Refining a nanobody against a stress-response A/B barrel protein

The surface covered by the starting nanobody ran along one face of a helix, through the following loop and strand, and onto neighboring loops. It belonged to a stress-response A/B barrel domain-containing protein from the Terrabacteria group. Every structure and binding effect described here was computed, not measured.

Target sequence: MADARVLRVLLSSRRAGAPTGKQSVVLQHVVLFAFPADLSGEDAAEMRRQITAWPEEIGGITTLRFGSDITGERTRGHQYLLHMEFDDVDALHRYQKHPVHQRFLQWVLERECVPLAFDYQLDDSTVIPVR

Starting nanobody: QVQLQESGGGLVQPGGSLRLSCAASGRIFGTYLASWFRQAPGKEREFVAVAVSEGGPTFYADSVQGRFTVSRDDAKNTVYLQMNSLKPEDTAVYYCAIRALTPSGYYYTYWGQGTQVTVSA

A model of the two together, with the target as the first chain:
């Protein structure tokens, strides 16, 4: 018997058009960091400490993930990944302009890091069901 | 390969000004960071300023904020550091740095050989 829950999910994904009002469009903000060399233990801990504090210091972050590359394959010199979710682009821009984030941005730039960002929205064209 | 050549250093009295230039030769791919660092005798090299893009955001070490201005002219492949209200503590060798993509797709930092700035009465 086909699960009615599965059918309901498939039907709701058809509303990829412009939503009315405050419908959630979950913005994905992914950043890769390319430092010239692996950070020292002290610097790596400081980077993690700053990021860990953001949910209490900066509003609008709905998901926050931060990790290190573990395979070393095809990284092109990127060692760290930040993955954040926001309700919309306005929330992302408020985060980007926030003094706490600007201090972090300076901290990585002083260490010659080049951040590479990629932003996309979750909708029925980007969410692929997996059973 | 990118090669960097700094110029404009010298001896100046406290309160004076200097403008450093950094001429880049070679091909620079895509977006790149242009930075200035300095190293005083017996100290580690320290960050001074960064220009993220031409006309874009700039950031400065606290010790130089409000006195130094970094800029870049991408058409001339040149990076500048305007240094005003110079203090004896600004005495150092100043290095230009560009962090950019190589043909292999990796970011690499290119450094100049440095230019001496001496601030003394």
């Amino acid at each position: 018997m086909a699960d009615a829950r599965v059918l309901r999910v498939l039907l709701s994904s058809r509303r990829a058009g412009a939503p009315t009002g405050k419908q959630s469009v979950v913005l994905q903000h992914v950043v890769l960091f390319a430092f010239p060399a692996d950070l020292s233990g002290e610097d790596a801990a400081e980077m993690r400490r700053q990021i860990t504090a953001w949910p209490e210091e900066i509003g609008g972050i709905t998901t926050l993930r931060f990790g290190s590359d573990i395979t070393g394959e095809r990284t092109r010199g990127h060692q760290y990944l930040l993955h954040m979710e926001f309700d919309d682009v306005d929330a992302l821009h408020r985060y980007q302009k926030h003094p706490v984030h600007q201090r972090f941005l300076q901290w990585v730039l002083e260490r010659e890091c080049v951040p590479l960002a990629f932003d996309y929205q979750l909708d029925d064209s980007t969410v692929i069901p997996v059973r | 390969q990118v090669q960097l050549q700094e110029s404009g250093g010298g001896l100046v009295q406290p309160g004076g000004s200097l403008r450093l230039s950094c001429a880049a030769s070679g091909r620079i791919f895509g977006t790149y960071l242009a930075s200035w660092f300095r190293q005083a005798p017996g100290k580690e090299r320290e960050f001074v300023a960064v220009a993220v893009s031409e006309g874009g955001p700039t950031f400065y070490a606290d010790s130089v904020q409000g006195r130094f201005t970094v800029s870049r002219d991408d058409a001339k492949n040149t990076v500048y550091l305007q240094m005003n209200s110079l203090k004896p503590e600004d005495t150092a060798v100043y290095y230009c740095a560009i962090r950019a993509l190589t043909p292999s797709g990796y970011y690499y930092t290119y450094w100049g050989q440095g230019t001496q700035v001496t601030v003394s009465a």

Residues are numbered sequentially along each chain, without an antibody numbering scheme, and belong to the nanobody unless marked as the target's. Each round altered the running best, initially the starting nanobody, and was compared with it.

Round 1 tried F59R+R99P+Y107G. F59 in CDR2 lay against target L105, Q106 and L109. In CDR3, R99 hydrogen-bonded to the backbone of target A34 and E112, and Y107 touched target V114. Predicted affinity went down sharply, and no reliable pose emerged. Losing two aromatic rings and a hydrogen-bond donor together probably removed too much of the interface.

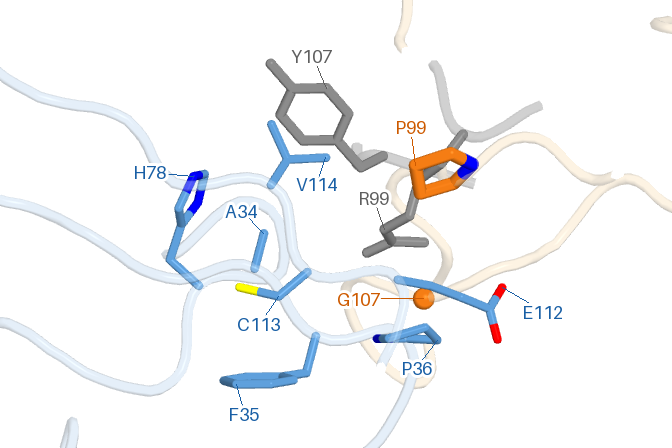
R99P and Y107G laid onto the earlier pose near target A34, E112 and V114, with old side chains gray, new ones orange and target residues blue. The close-ups each come from a single predicted structure, whose polar contacts are dashed; only those that persist from model to model count as bonds in the text.

Round 2 combined R99W+Y106R, again replacing the backbone-binding arginine, along with a CDR3 tyrosine resting on target R76 and G77. Modelled binding turned out much weaker, with no dependable placement. Tryptophan cannot reproduce arginine's hydrogen bonds, and a new positive charge beside target R76 may have been repelled.

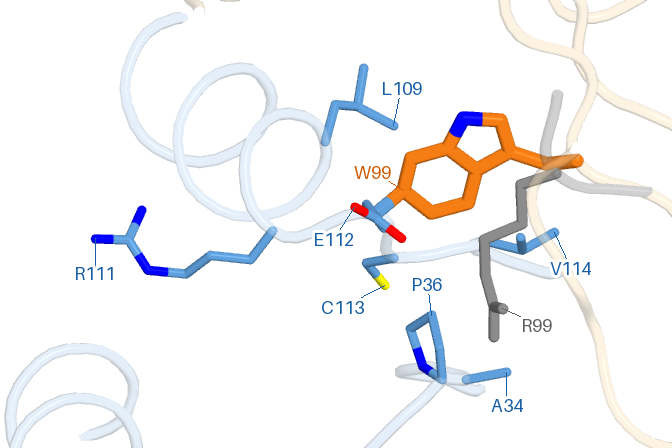
R99W near target A34, P36, E112 and V114.

Round 3 made the single change T109M in CDR3, where threonine hydrogen-bonded to target E112. Swapped into the running best, it severely impaired predicted binding and left the pose uncertain. Methionine has no hydroxyl, so this arrangement seemed to depend on a polar partner for the glutamate.

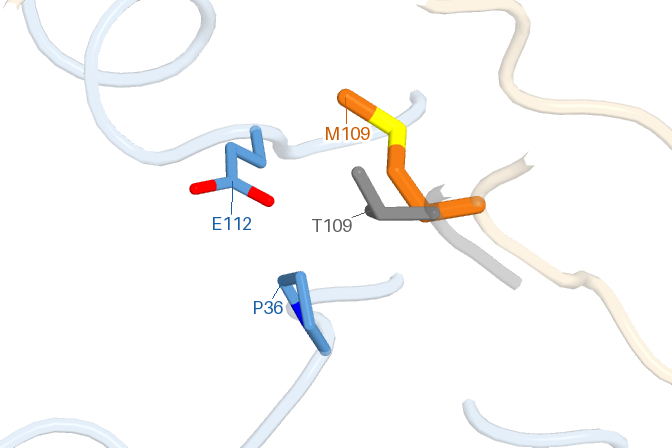
T109M beside target P36 and E112.

Round 4 paired V50T+Y107P. V50 in CDR2 touched target L109, and Y107 covered target V114. Computed affinity fell steeply, and the nanobody found no convincing position. Threonine brings a hydroxyl to a greasy contact, while proline removes a ring and constrains the backbone; either could have been responsible.

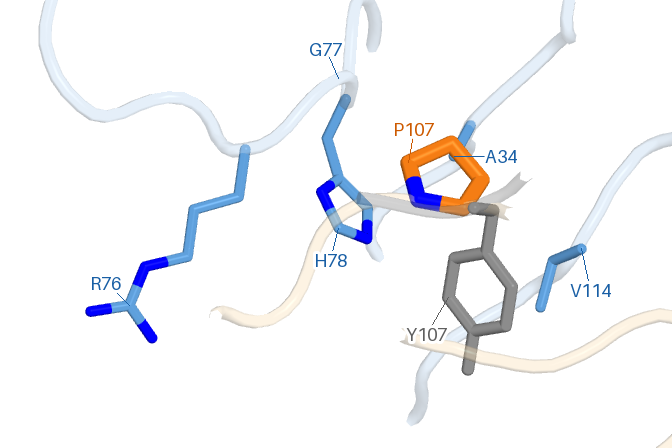
Y107P near target A34, H78 and V114.

Round 5 tested L33P+Y107F. L33 in CDR1 contacted target L109 and V114, the latter shared with Y107. Predicted affinity turned out lower. F107 kept target V114 and reached target A34 and H78, but P33 retained only target L109, and Y106 lost target G77. Thinner packing around position 33 may have outweighed the ring's new contacts.

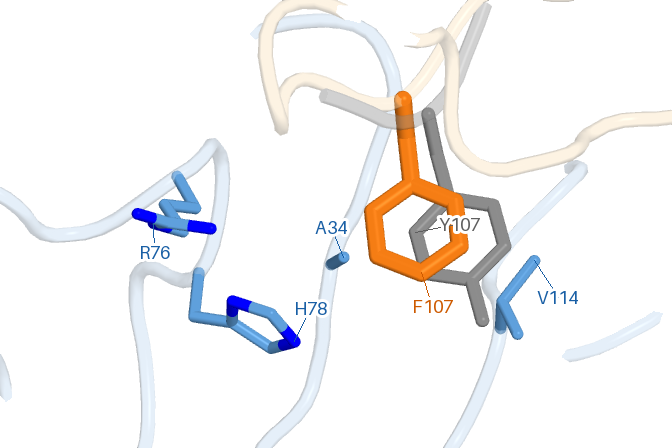
Y107F among target A34, H78 and V114.

Round 6 introduced F59I+R99K, at the ring on the target helix and the arginine bonded to the target backbone. The pair greatly weakened modelled binding, and no trustworthy pose remained. Both changes look conservative, but isoleucine lacks a flat aromatic face, and lysine cannot span backbone oxygens as arginine can.

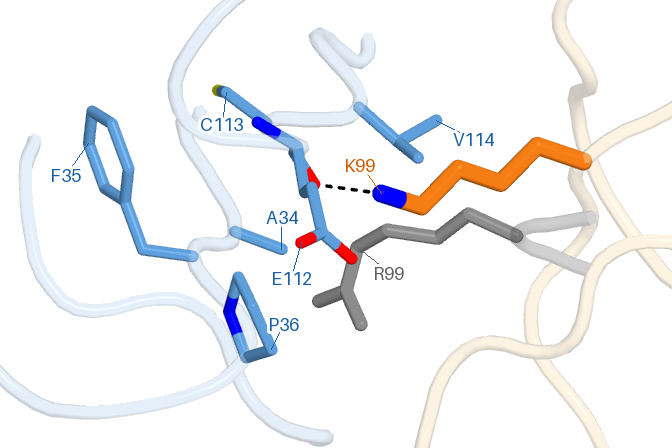
R99K near target A34, E112 and C113.

Round 7 tried E54Y+T102S+Y106G. E54 in CDR2 and T102 in CDR3 had no lasting contacts, whereas Y106 leaned on target R76 and G77. Predicted affinity went down. Y54 and S102 made no steady contact, and G106 only grazed target R76. Target E112 lost its T109 hydrogen bond and W111 contact, gaining an S35 hydrogen bond and L33 contact instead. That exchange apparently did not make up for the missing tyrosine.

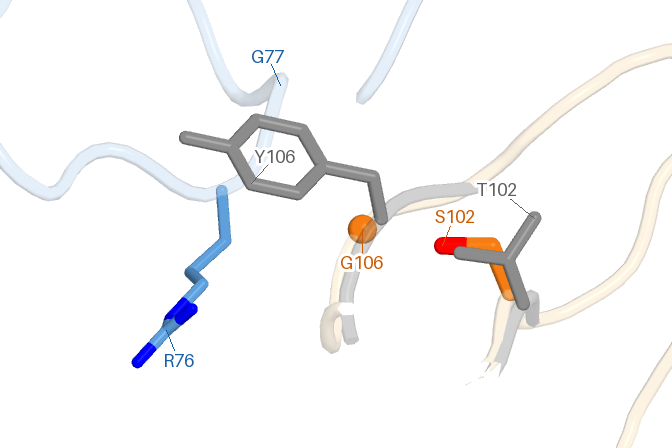
Y106G and T102S, with target R76 and G77.

Round 8 combined F59M+G105D, replacing the helix-covering ring and a CDR3 glycine that brushed target R76. Computed binding came out far weaker, without a reliable pose. Aspartate might be expected to attract that arginine, but losing the ring or the glycine's flexibility may have mattered more.

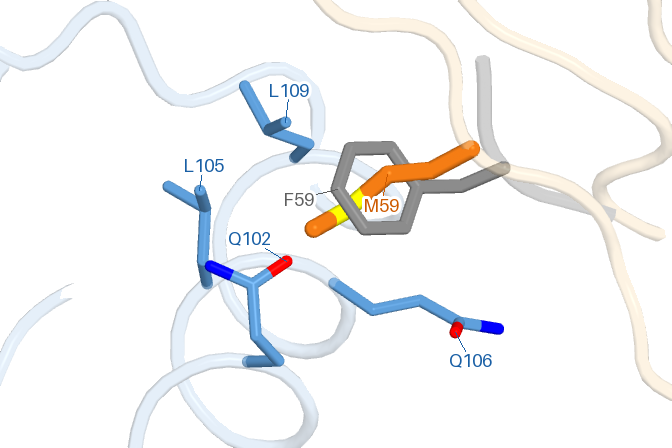
F59M against target Q102, L105, Q106 and L109.

Round 9 made L33I+R99G, changing two residues that both touched target V114. These changes badly impaired predicted binding, and the placement became uncertain. Glycine eliminated the side chain that bonded to the target backbone, a plausible cause, although isoleucine's different branching could have contributed.

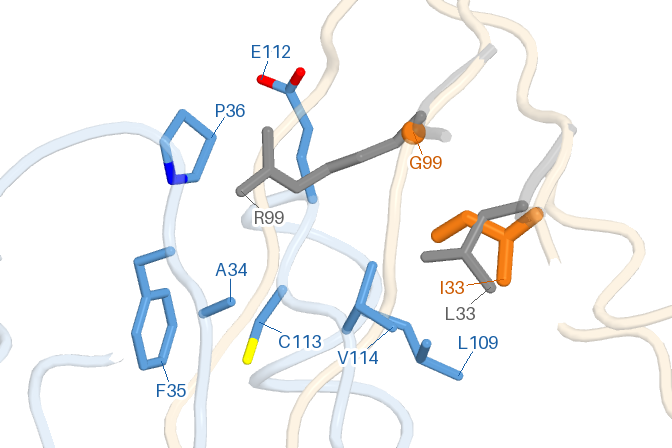
R99G and L33I laid onto the earlier pose near target A34, L109, E112 and V114.

Round 10 tested S53N+G55F, at CDR2 positions with no steady hold on the target. Predicted affinity went up, and this variant became the running best. Neither new residue made a lasting contact, so the contacts did not explain the gain.

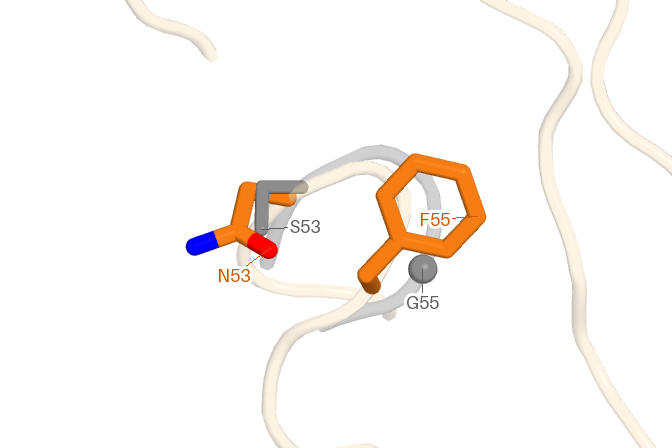
S53N and G55F, with no target residue close enough to be drawn.

Round 11 tried P57M+Y108E+T109M. P57 in CDR2 and Y108 in CDR3 had no steady contacts, while T109 still hydrogen-bonded to target E112. Modelled affinity turned out much lower. M57 reached target Q102, but E108 found no partner, M109 merely skimmed target V114, and Y106 lost target G77. As in round 3, removing the threonine's hydrogen bond was a likely cost.

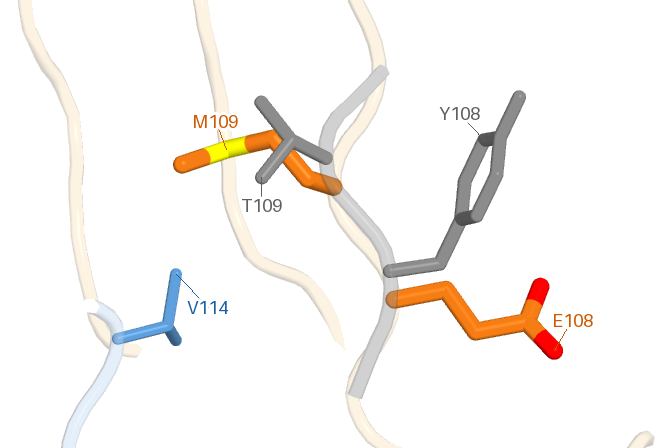
T109M and Y108E near target V114, with the old binder laid onto the new pose.

Round 12 made L33A alone, shortening the leucine that lay against target L109 and V114. In the running best, this change strongly impaired predicted binding. Alanine kept only a faint touch on target V114, suggesting that this pose needed the leucine's bulk to fill the space.

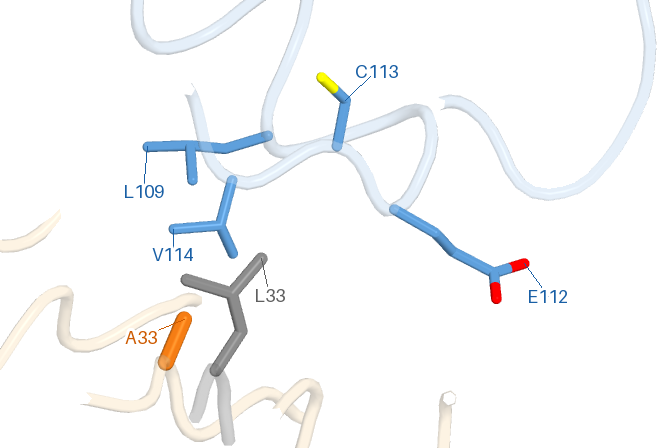
L33A near target L109 and V114.

Round 13 combined L33A+P57M+Y108E, shortening the same leucine and replacing two residues without steady contacts. Computed affinity rose, and all three changes entered the running best. The pose shifted: M57 met target L105 and Y32 in CDR1 settled on target V114 and P115, while A33 and E108 had no steady partners. V50 left target L109, and target E112 lost both the T109 hydrogen bond and W111. P57M and Y108E together thus rescued L33A, perhaps by favoring a pose in which Y32 took over some of the leucine's packing.

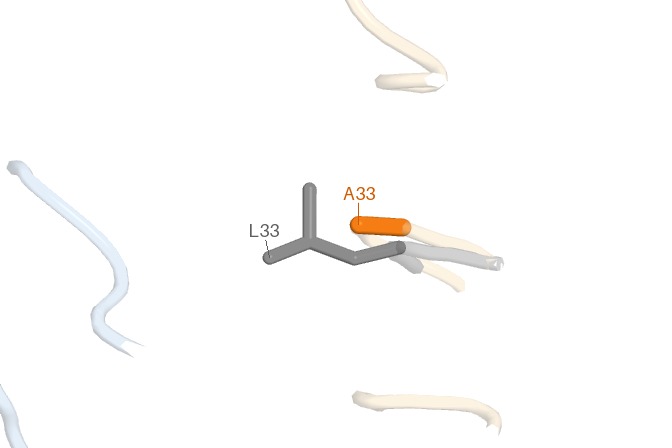
L33A with the old binder laid onto the new pose and no target residue close enough to be drawn.

Round 14 tested Y32L+V52L+Y107F. Y32 now covered target L109, V114 and P115, V52 in CDR2 touched target L109, and Y107 touched target V114. Predicted binding turned out far weaker, with no credible pose. All three changes disturbed one hydrophobic patch, so its fit probably depended on shape as well as greasiness.

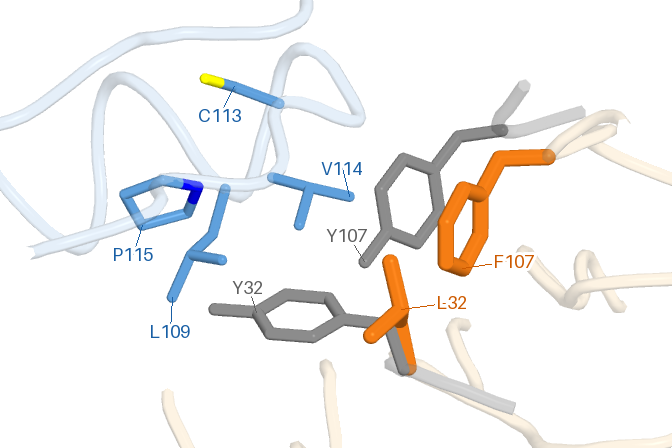
Y32L and Y107F laid onto the earlier pose near target L109, V114 and P115.

Round 15 returned to T109M, with the threonine now only brushing target P36 and E112. This time the change boosted predicted binding and was carried forward. The pose moved again: M109 rested against target E112, which formed a salt bridge with framework R45. V50 regained target L109, and F55 reached target H93. In exchange, Y32 left target V114, V52 left target L109, and R99 released target A34. Unlike in rounds 3 and 11, the threonine had no hydrogen bond to lose, which probably made methionine affordable.

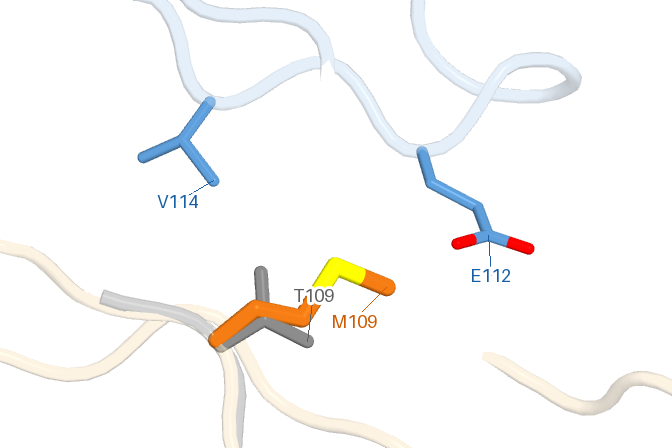
T109M near target E112 and V114, with the old binder laid onto the new pose.

Round 16 tried E54D+F55Y+F59I in CDR2. E54 grazed target Q96 and L105, F55 lay on target H93, Q96 and K97, and F59 covered target Q102, L105 and Q106. Modelled affinity dropped steeply, leaving no reliable pose. Loss of the F59 ring was again a suspect, though the shorter acid or added hydroxyl could also have hurt.

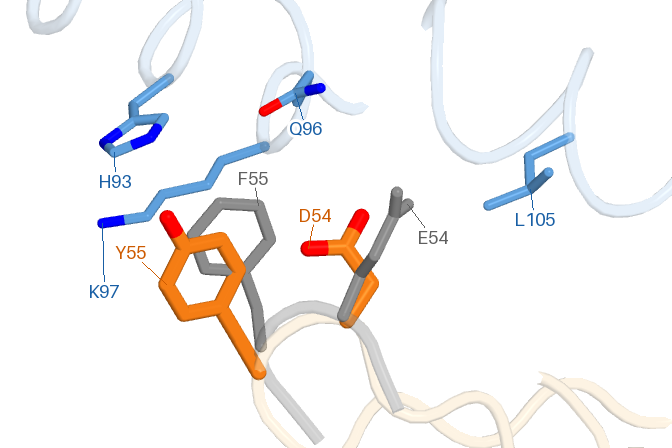
F55Y and E54D laid onto the earlier pose near target H93, Q96, K97 and L105.

Round 17 made N53S+G56D+M109T. N53 and G56 in CDR2 had no steady contacts, and M109 touched target E112. Predicted affinity came out lower. S53 and D56 stayed unengaged, and T109 touched target E112 without a hydrogen bond. As the pose shifted, Y32 regained target L109 and V114, and V52 regained target L109, but the R45 salt bridge broke and F55 left target H93 and Q96. This partly reversed round 15, consistent with methionine supporting that arrangement.

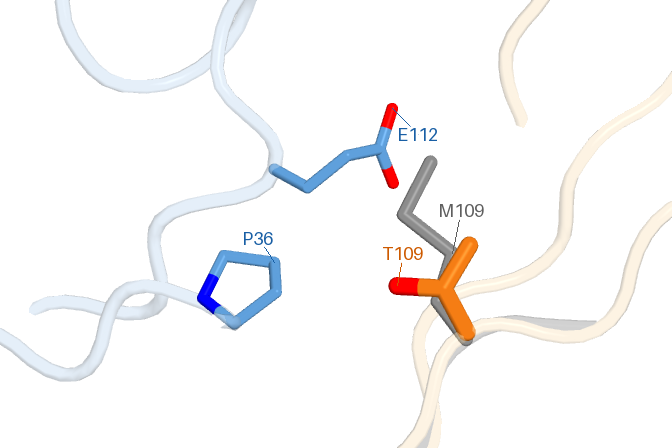
M109T near target P36 and E112, with the old binder laid onto the new pose.

The best design overall came from round 15 and carried L33A+S53N+G55F+P57M+Y108E+T109M. Its interface was modelled with confidence, and its predicted binding was far better than the starting nanobody's.

Final nanobody: QVQLQESGGGLVQPGGSLRLSCAASGRIFGTYAASWFRQAPGKEREFVAVAVNEFGMTFYADSVQGRFTVSRDDAKNTVYLQMNSLKPEDTAVYYCAIRALTPSGYYEMYWGQGTQVTVSA

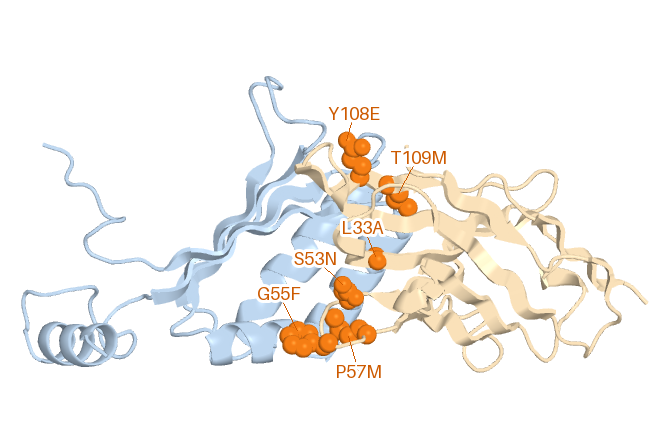
The whole final complex, with the target pale blue, the nanobody pale orange and side chains that differ from the start as orange spheres.

For this target, the predictions favored aromatic and other hydrophobic side chains along the helical surface: F55 on target H93, Q96 and K97, M57 on target Q102, F59 on target Q102, L105 and Q106, V50 on target L109, and F47 on target E110. Y32 covered target P115, and the Y60 backbone hydrogen-bonded to target Q106. Charged target residues were best met with an opposite charge flanked by bulky side chains: R45 with F37, M109 and W111 for target E112, and E108 with Y106 for target R76. Position 99 favored arginine, which finally bonded to the backbone of target L109 and C113.

The predictions argued against replacing F59, R99, Y106 or Y107, although these were only ever changed alongside other residues. They also disfavored shrinking L33 on its own, or removing the T109 hydroxyl while it still bonded to target E112. Both changes appeared in the best design, so the preferred side chain depended on the pose and on the changes that accompanied it.